# Shaping a nanobody against a DUF302 protein

The target is a DUF302 domain-containing protein from Advenella.

Target sequence: MLSTFKRILVATSIIGMSILSNSASAQSPHQFKSAYSFEDTVSRLESGIKDKGMSVFAVIDHAEAAKNAGLTMPPTKVIIFGNPKAGTPLMVKYPALALDLPLRVLVNQDQSGVNVIMHPYQTAFNNLQLPVQDGEALGQAEKLVQKLVMQQ

Starting nanobody, numbered sequentially along its chain: QVQLQESGGGLVQPGGSLRLSCAASGDGFRILIAGWYRQAPGHQRELVAVKISEDLTYYTESVKGRFTISRDNARKMVYLQMNSLKPEDTAVYYCNADVVDLRNPDLPLDDYWGQGTQVTVSS

The two are predicted to dock like this:
């Protein structure tokens, strides 16, 4: 799902007016600027995730895959990670969540620096009409990603 | 500092029952994920049960229907009721908890382990 960052706008009109409350929201991806180089950002994420007792299941290197096919693109990696202790009960109860778990974080580099991008877990929960409070442990993993890439 | 302490282990005959308790001490935290693991001599530590909420539980296949994980959030207690015990359930049982630091909720989860309690099932 391509999520556009959206602000909830509350407009109040004083004259001749209906009050418009716009509660429609598209869940935007979490996006952070990393305080570190591309390679250091990836290394910090892999090491920090493992240090917290979680697993790194795969690292997809899109730029290397492009190079192997004779194409060129900027540095771009996706880290696939999670904690089976939290994820397994969720997928047993809600099997369709297995399409969206484990969690994924994108690291890419552009002219403005190194970006770290991931979907909030609520996107998958909302799309499947699941109670978002059941995903609190996934939200904690998202906080870990932010902490690992931002300057202390 | 969060500390976990198990109790309730012991010797029991096959078919018997035990209730393990795990007390979480310390201030400024909430248990998010509660778990029980076990380790028999010569084996790796294995997951027995996990509880995140009333409807989010998991049991390893060998204990389904016999073991029940529960928790008391107000007292910061985690329990494992073990019924219909078998000799293969003999192991050291460990409490594990992943906690939210309530004073620093932006920090990631930390996990903690107890020291273990021996369960022995033999005739």
């Amino acid at each position: 799902m391509l999520s556009t960052f959206k602000r909830i706008l509350v407009a109040t009109s004083i004259i001749g007016m209906s009050i418009l409350s716009n509660s429609a929201s598209a869940q935007s991806p979490h996006q952070f600027k990393s305080a570190y180089s591309f390679e250091d950002t990836v290394s910090r994420l892999e090491s920090g995730i493992k240090d917290k007792g979680m697993s790194v299941f795969a690292v997809i290197d899109h730029a290397e895959a492009a190079k192997n096919a004779g194409l060129t693109m900027p540095p771009t990696k996706v880290i696939i990670f999670g904690n089976p202790k939290a994820g397994t009960p969720l997928m047993v109860k809600y099997p369709a969540l297995a399409l969206d778990l484990p969690l994924r974080v994108l690291v890419n580099q552009d002219q403005s620096g190194v970006n770290v991008i991931m979907h909030p877990y609520q996107t998958a929960f909302n799309n499947l009409q699941l109670p978002v409070q059941d995903g609190e442990a996934l939200g904690q993993a998202e906080k870990l990603v932010q902490k690992l890439v931002m300057q202390q | 500092q969060v500390q976990l302490q198990e109790s309730g282990g012991g010797l029991v005959q096959p078919g018997g029952s035990l209730r393990l308790s795990c007390a979480a001490s310390g201030d400024g935290f909430r248990i998010l994920i509660a778990g029980w693991y076990r380790q028999a001599p010569g084996h790796q530590r294995e997951l027995v049960a996990v509880k995140i909420s009333e409807d989010l539980t998991y049991y390893t296949e060998s204990v389904k229907g016999r073991f029940t994980i529960s928790r008391d959030n107000a007292r910061k207690m985690v329990y494992l009721q073990m019924n219909s015990l078998k000799p293969e359930d003999t192991a050291v049982y460990y409490c594990n908890a992943d906690v939210v630091d309530l004073r620093n909720p932006d920090l990631p989860l930390d996990d903690y382990w107890g020291q273990g309690t021996q369960v022995t099932v033999s005739s």

All structures and binding outcomes here are computed predictions, and none has been measured.

## CDR2 and the target surface around Lys85 and Asp134

What happens with serine in place of the binder's Asp55, which only grazes target Lys93? Predicted binding is essentially unchanged, so the starting design stays. Binder Ser55 and Ser53 both form hydrogen bonds to target Asp134, and binder Ile52 reaches target Leu90. The contacts do not explain why these additions bring no benefit.

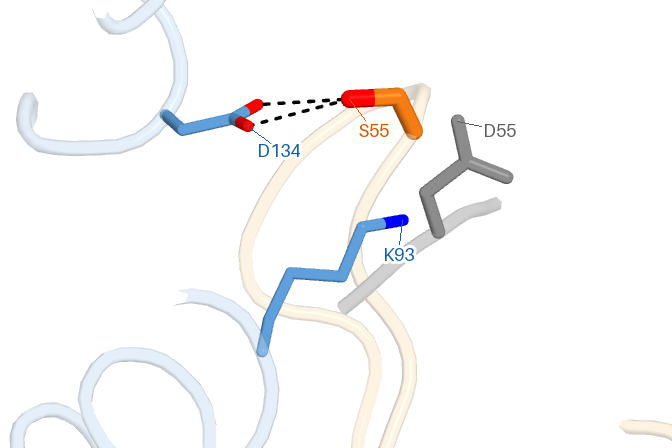
Serine (orange) in place of binder Asp55 (gray), with target Lys93 and Asp134 (blue). Each close-up shows one of several predicted models, with close polar atoms joined by dashes; the description keeps to bonds found in a majority of the models.

Binder Val50 rests against target Lys85, so how does aspartate in place of Val50 fare? This edit is expected to reduce affinity. Asp50 only brushes target Lys85 and Pro89, while binder Ile33 shifts from that lysine to target Ala86. No salt bridge forms, so the carboxylate probably gives up water with little in return.

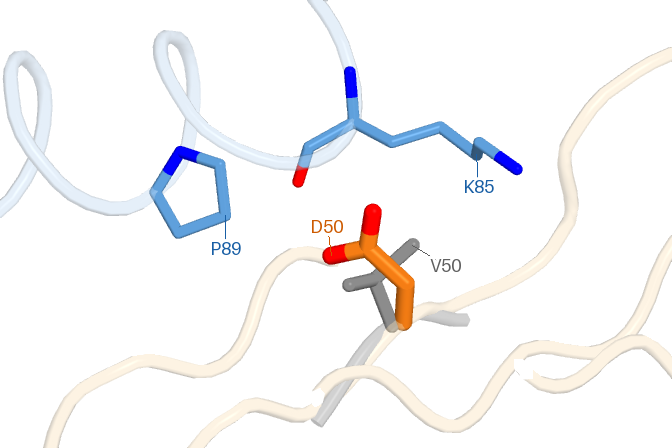
Aspartate in place of binder Val50, with target Lys85 and Pro89.

## CDR3 along the target's Gln140 helix, with CDR2 alongside

What about alanine in place of binder Leu109, which lies against target Gln140? Predicted binding is improved, and this mutant becomes the best design so far. Ala109 keeps the contact and adds a backbone hydrogen bond to the same glutamine. Binder Leu32 now meets target Gln140, and binder Pro108 meets target Lys143. A smaller side chain may let the loop settle closer to the helix.

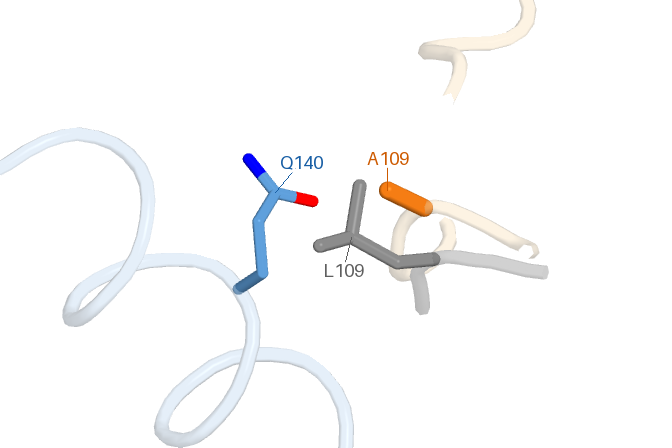
Alanine in place of binder Leu109, with target Gln140.

Binder Leu56 touches target Pro89, Leu90, Lys93 and Asp134, while binder Asp111 hardly reaches target Lys85. What follows from isoleucine in place of Leu56 and tyrosine in place of Asp111? The pair is expected to enhance affinity, and both edits are carried forward. Tyr111 leans on target Lys52. Ile56 lets go of target Leu90, which binder Ile52 picks up. An aromatic ring suits the hydrocarbon stretch of a lysine, but either edit could account for the gain.

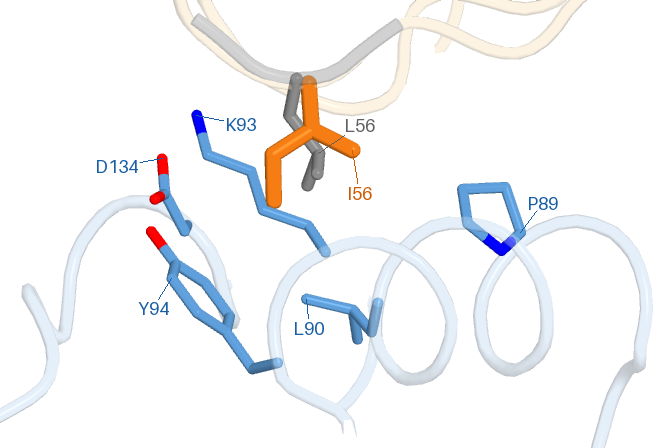
Isoleucine in place of binder Leu56, with target Pro89, Leu90, Lys93 and Asp134.

Binder Tyr58 sits on target Pro89, binder Val100 skims target Glu136 and Gln140, and binder Ala109 now makes backbone hydrogen bonds to target Lys52 and Gln140. What do we expect of phenylalanine in place of Tyr58, leucine in place of Val100 and lysine in place of Ala109? Predicted binding is greatly reduced. Phe58 adds target Val92 and Leu100 settles against target Gln140, but Lys109 makes neither hydrogen bond, and binder Pro108 leaves target Lys143. The long lysine may unseat the loop, though its effect is not isolated.

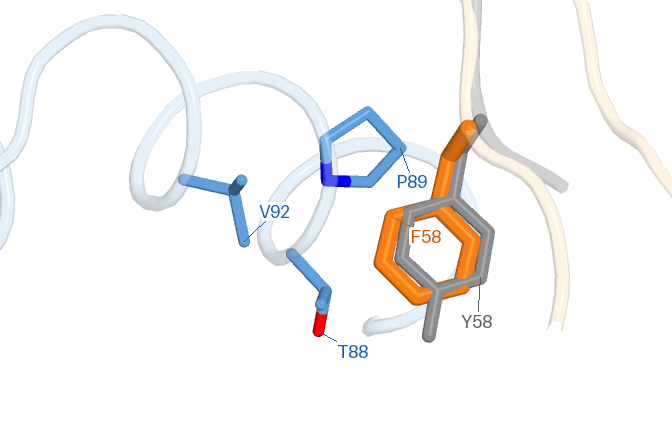
Phenylalanine in place of binder Tyr58, with target Thr88, Pro89 and Val92.

## Charges facing target Asp134, Lys85 and Lys147

Binder Asp55 has a backbone hydrogen bond to target Lys93 but lies near the like charge of target Asp134. Binder Asp98 forms a salt bridge with target Lys85, and binder Leu107 grazes target Gln140, Lys143 and Lys147. What comes of arginine in place of Asp55, glutamine in place of Asp98 and proline in place of Leu107?

Together they are expected to reduce affinity. Arg55 pairs with target Asp134, binder Asp106 pairs with target Lys147, and Pro107 touches target Lys143. However, Gln98 has no lasting partner, and binder Pro105 and Pro108 both lose target Lys143. Those losses plausibly outweigh the new salt bridges.

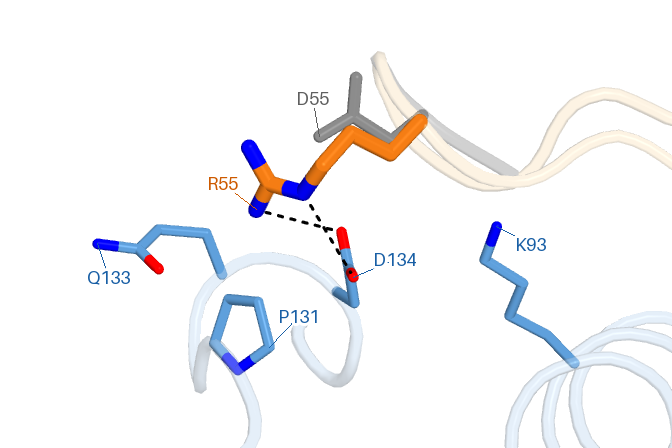
Arginine in place of binder Asp55, with target Lys93, Pro131 and Asp134.

In the best design so far, binder Asp55 still faces target Asp134, binder Leu107 makes only glancing contact, and binder Val99 has no steady partner. How about serine in place of Asp55, phenylalanine in place of Val99 and glutamate in place of Leu107?

Predicted binding is improved, and all three edits are kept. Ser55 hydrogen-bonds to target Asp134 and retains the backbone bond to target Lys93. Glu107 forms a salt bridge with target Lys147, while Phe99 stays off the interface. Better charge matching is a likely reason. The serine alone made no difference in the starting design, so it cannot simply take the credit.

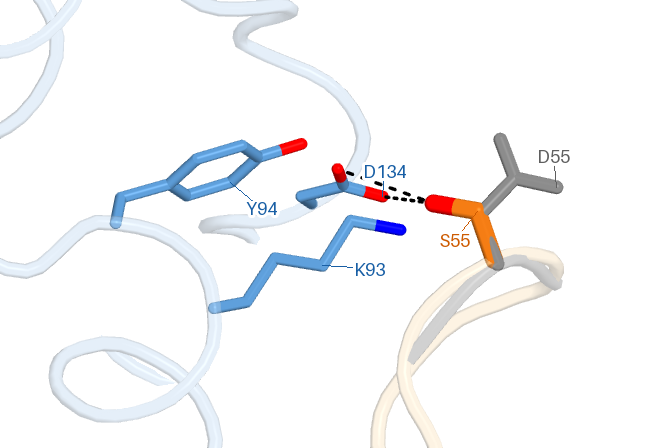
Serine in place of binder Asp55, with target Lys93, Tyr94 and Asp134.

## CDR2 and CDR3 across the target's Pro89 and Gln140 helices

Binder Ser55 bonds to target Lys93 and Asp134, binder Tyr58 covers target Pro89 and Val92, and binder Ala109 holds target Gln140. What if we put aspartate in place of Ser55, aspartate in place of Tyr58 and leucine in place of Ala109? A large drop in affinity is predicted. Asp55 again puts two acids side by side, Asp58 loses target Val92, and Leu109 lacks the backbone hydrogen bond. Each could contribute.

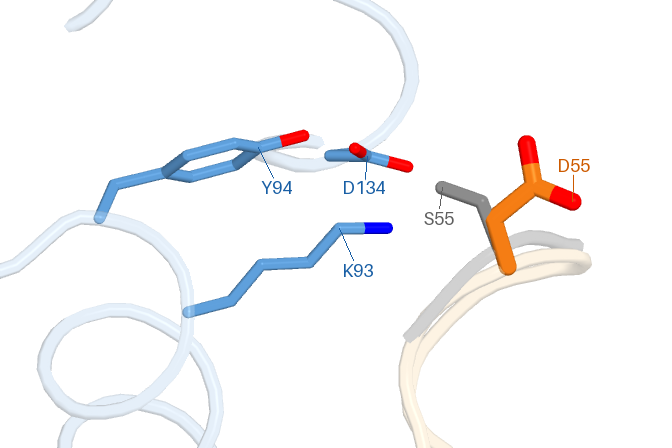
Aspartate in place of binder Ser55, with target Lys93, Tyr94 and Asp134.

While binder Tyr58 covers that same patch, binder Asn96 hydrogen-bonds to target Lys85, and binder Tyr111 lies over target Lys52 and Gly53. Where do arginine in place of Tyr58, threonine in place of Asn96 and lysine in place of Tyr111 lead? Predicted binding is sharply reduced. Arg58 preserves the contacts with target Pro89 and Val92, but Thr96 and Lys111 find no steady partners. Binder Ile33 and Val50 also come away from target Lys85, suggesting that the pocket around it has loosened.

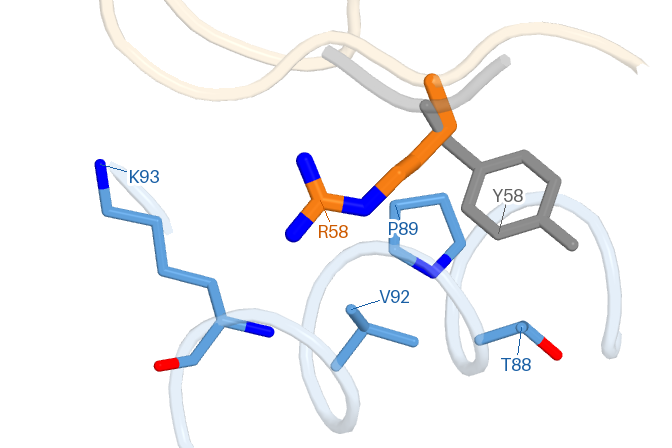
Arginine in place of binder Tyr58, with target Thr88, Pro89, Val92 and Lys93.

Binder Ser53 hydrogen-bonds to target Asp134, as binder Ala109 does to target Gln140. What is the effect of histidine in place of Ser53 and threonine in place of Ala109? They are expected to reduce affinity substantially. His53 bonds to target Glu136 instead, and binder Ile56 loses target Lys93 and Tyr94. Thr109 keeps its backbone bond and adds one to target Lys52. The contacts point toward a displaced CDR2, although the threonine may share the responsibility.

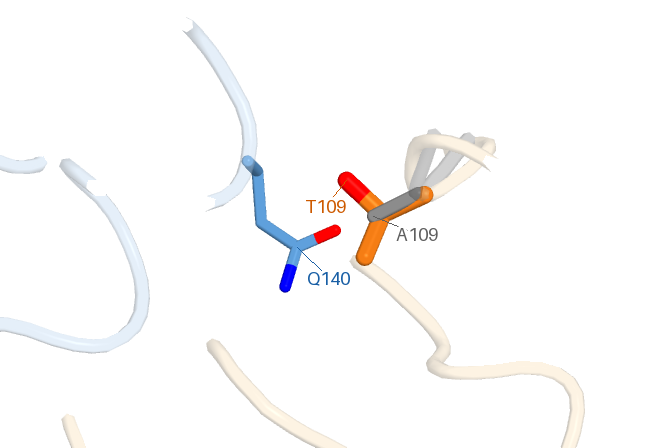
Threonine in place of binder Ala109, with target Gln140.

Binder Ile56 nestles among target Pro89, Lys93, Tyr94 and Asp134, and binder Pro105 has a backbone hydrogen bond to target Lys143. How do histidine in place of Ile56 and aspartate in place of Pro105 compare? For this mutant, predicted binding is much reduced. His56 gains a hydrogen bond to target Asp134 but loses target Pro89, and Asp105 keeps the backbone bond. Lost hydrophobic contact or a floppier CDR3 could matter, but the contacts scarcely explain so large a fall.

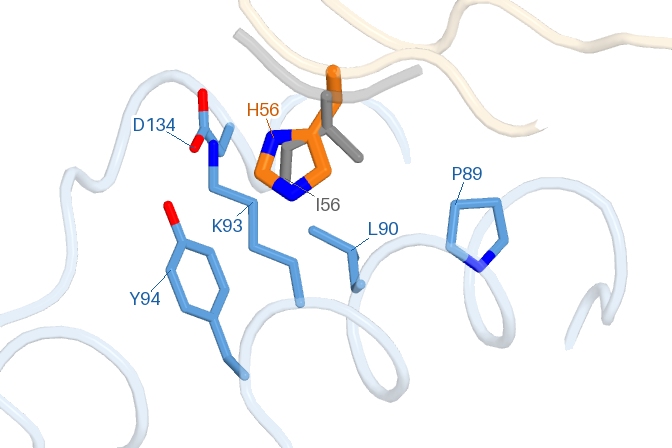
Histidine in place of binder Ile56, with target Pro89, Lys93, Tyr94 and Asp134.

## Around target Lys85 and Lys52

With binder Ser55 bonded to target Asp134 and binder Asp98 paired with target Lys85, what results from aspartate in place of Ser55 and tyrosine in place of Asp98? The edits are expected to reduce affinity greatly. Tyr98 lies against target Ala137 and Gln140, but the salt bridge is gone, and binder Ile33 and Val50 lose target Lys85. Asp55 trades its hydrogen bonds for a neighboring like charge. Both sites probably suffer electrostatically.

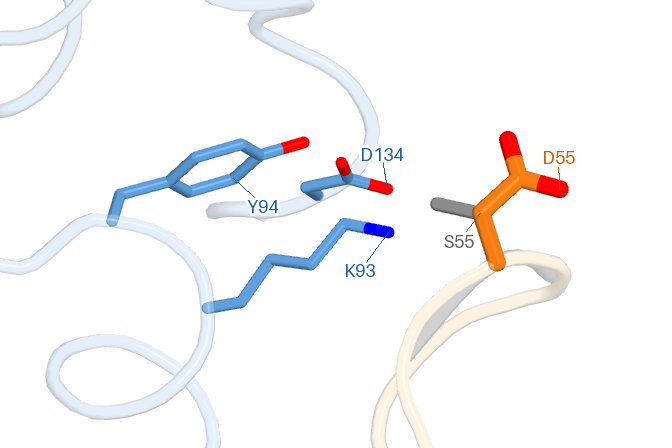
Aspartate in place of binder Ser55, with target Lys93, Tyr94 and Asp134.

Binder Val100 lightly brushes target Glu136 and Gln140, and binder Tyr111 spans target Lys52 and Gly53. What about threonine in place of Val100 and tryptophan in place of Tyr111? Predicted binding is reduced. Thr100 remains at the fringe, and Trp111 keeps the lysine but loses the glycine. The larger ring may fit less well, though the two edits cannot be separated.

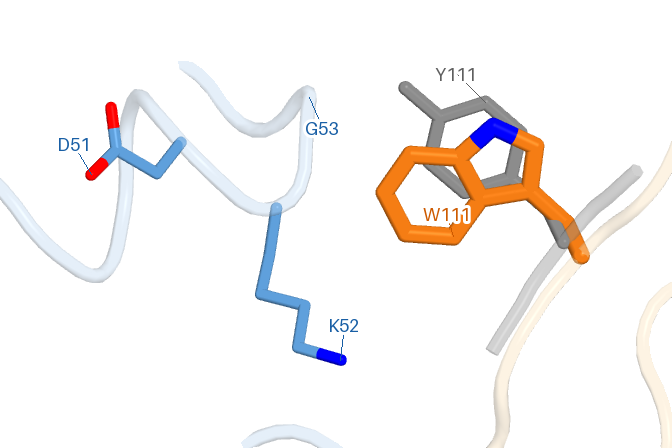
Tryptophan in place of binder Tyr111, with target Asp51, Lys52 and Gly53.

Binder Val50 still rests on target Lys85, so what does glutamate in place of Val50 do? It is expected to reduce affinity. Glu50 touches the lysine without forming a salt bridge, binder Ile33 loses that lysine, and binder Tyr111 loses target Lys52. Both acids tried here displace Ile33 from it, which suggests that this spot prefers a nonpolar side chain despite the nearby charge.

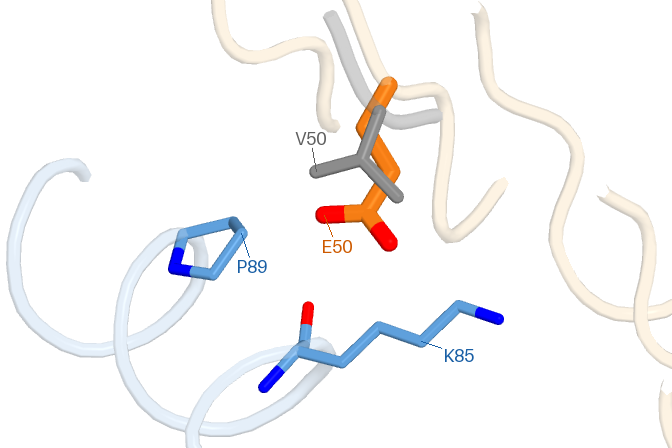
Glutamate in place of binder Val50, with target Lys85 and Pro89.

## CDR1 and CDR2 against the two helices

Binder Leu32 contacts target Glu136, Ala137 and Gln140, binder Ile52 contacts target Ala86, Pro89 and Leu90, and binder Ser55 bonds to target Lys93 and Asp134. What happens with alanine in place of Leu32, aspartate in place of Ile52 and glycine in place of Ser55? Predicted binding is severely reduced. The nanobody cannot be placed reliably on the target, so its new contacts are unknown. Trimming side chains while setting a charge against a hydrophobic patch is a plausible cause.

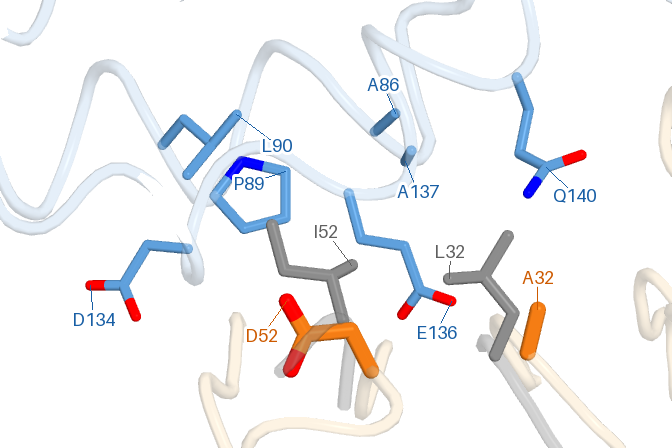
Aspartate in place of binder Ile52 and alanine in place of binder Leu32, with target Ala86, Pro89, Leu90, Glu136, Ala137 and Gln140.

## The whole interface

The best design overall carries Ser55, Ile56, Phe99, Glu107, Ala109 and Tyr111, and its predicted binding is greatly improved over the start.

Final sequence: QVQLQESGGGLVQPGGSLRLSCAASGDGFRILIAGWYRQAPGHQRELVAVKISESITYYTESVKGRFTISRDNARKMVYLQMNSLKPEDTAVYYCNADFVDLRNPDEPADYYWGQGTQVTVSS

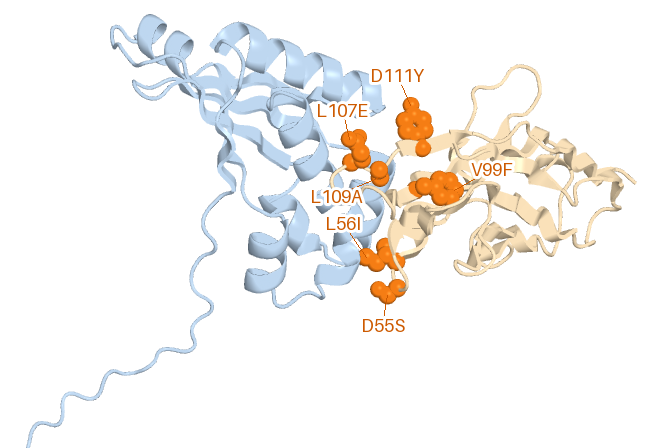
The final complex, with the target pale blue, the binder pale orange and the side chains that differ from the start as orange spheres.

So what does this target want? The predictions favor nonpolar binder side chains at 32, 33, 50, 52 and 56, with Tyr58 covering target Pro89 and Val92. Small hydrogen-bonding serines at binder 53 and 55 suit target Asp134, while binder Asn96 and Asp98 hold target Lys85.

In CDR3, they favor a small residue at 109 against target Gln140, prolines at 105 and 108 along that helix, and tyrosine at 111 over target Lys52 and Gly53. Salt bridges join binder Arg30, Glu107 and Asp110 to target Glu136, Lys147 and Lys52, respectively.

The predictions most directly disfavor acids at binder 50 and leucine at 109. On the weaker evidence of combined edits, they also argue against acids at binder 52, 55 or 58, histidine at 53 or 56, and removing the polar partners of target Lys85.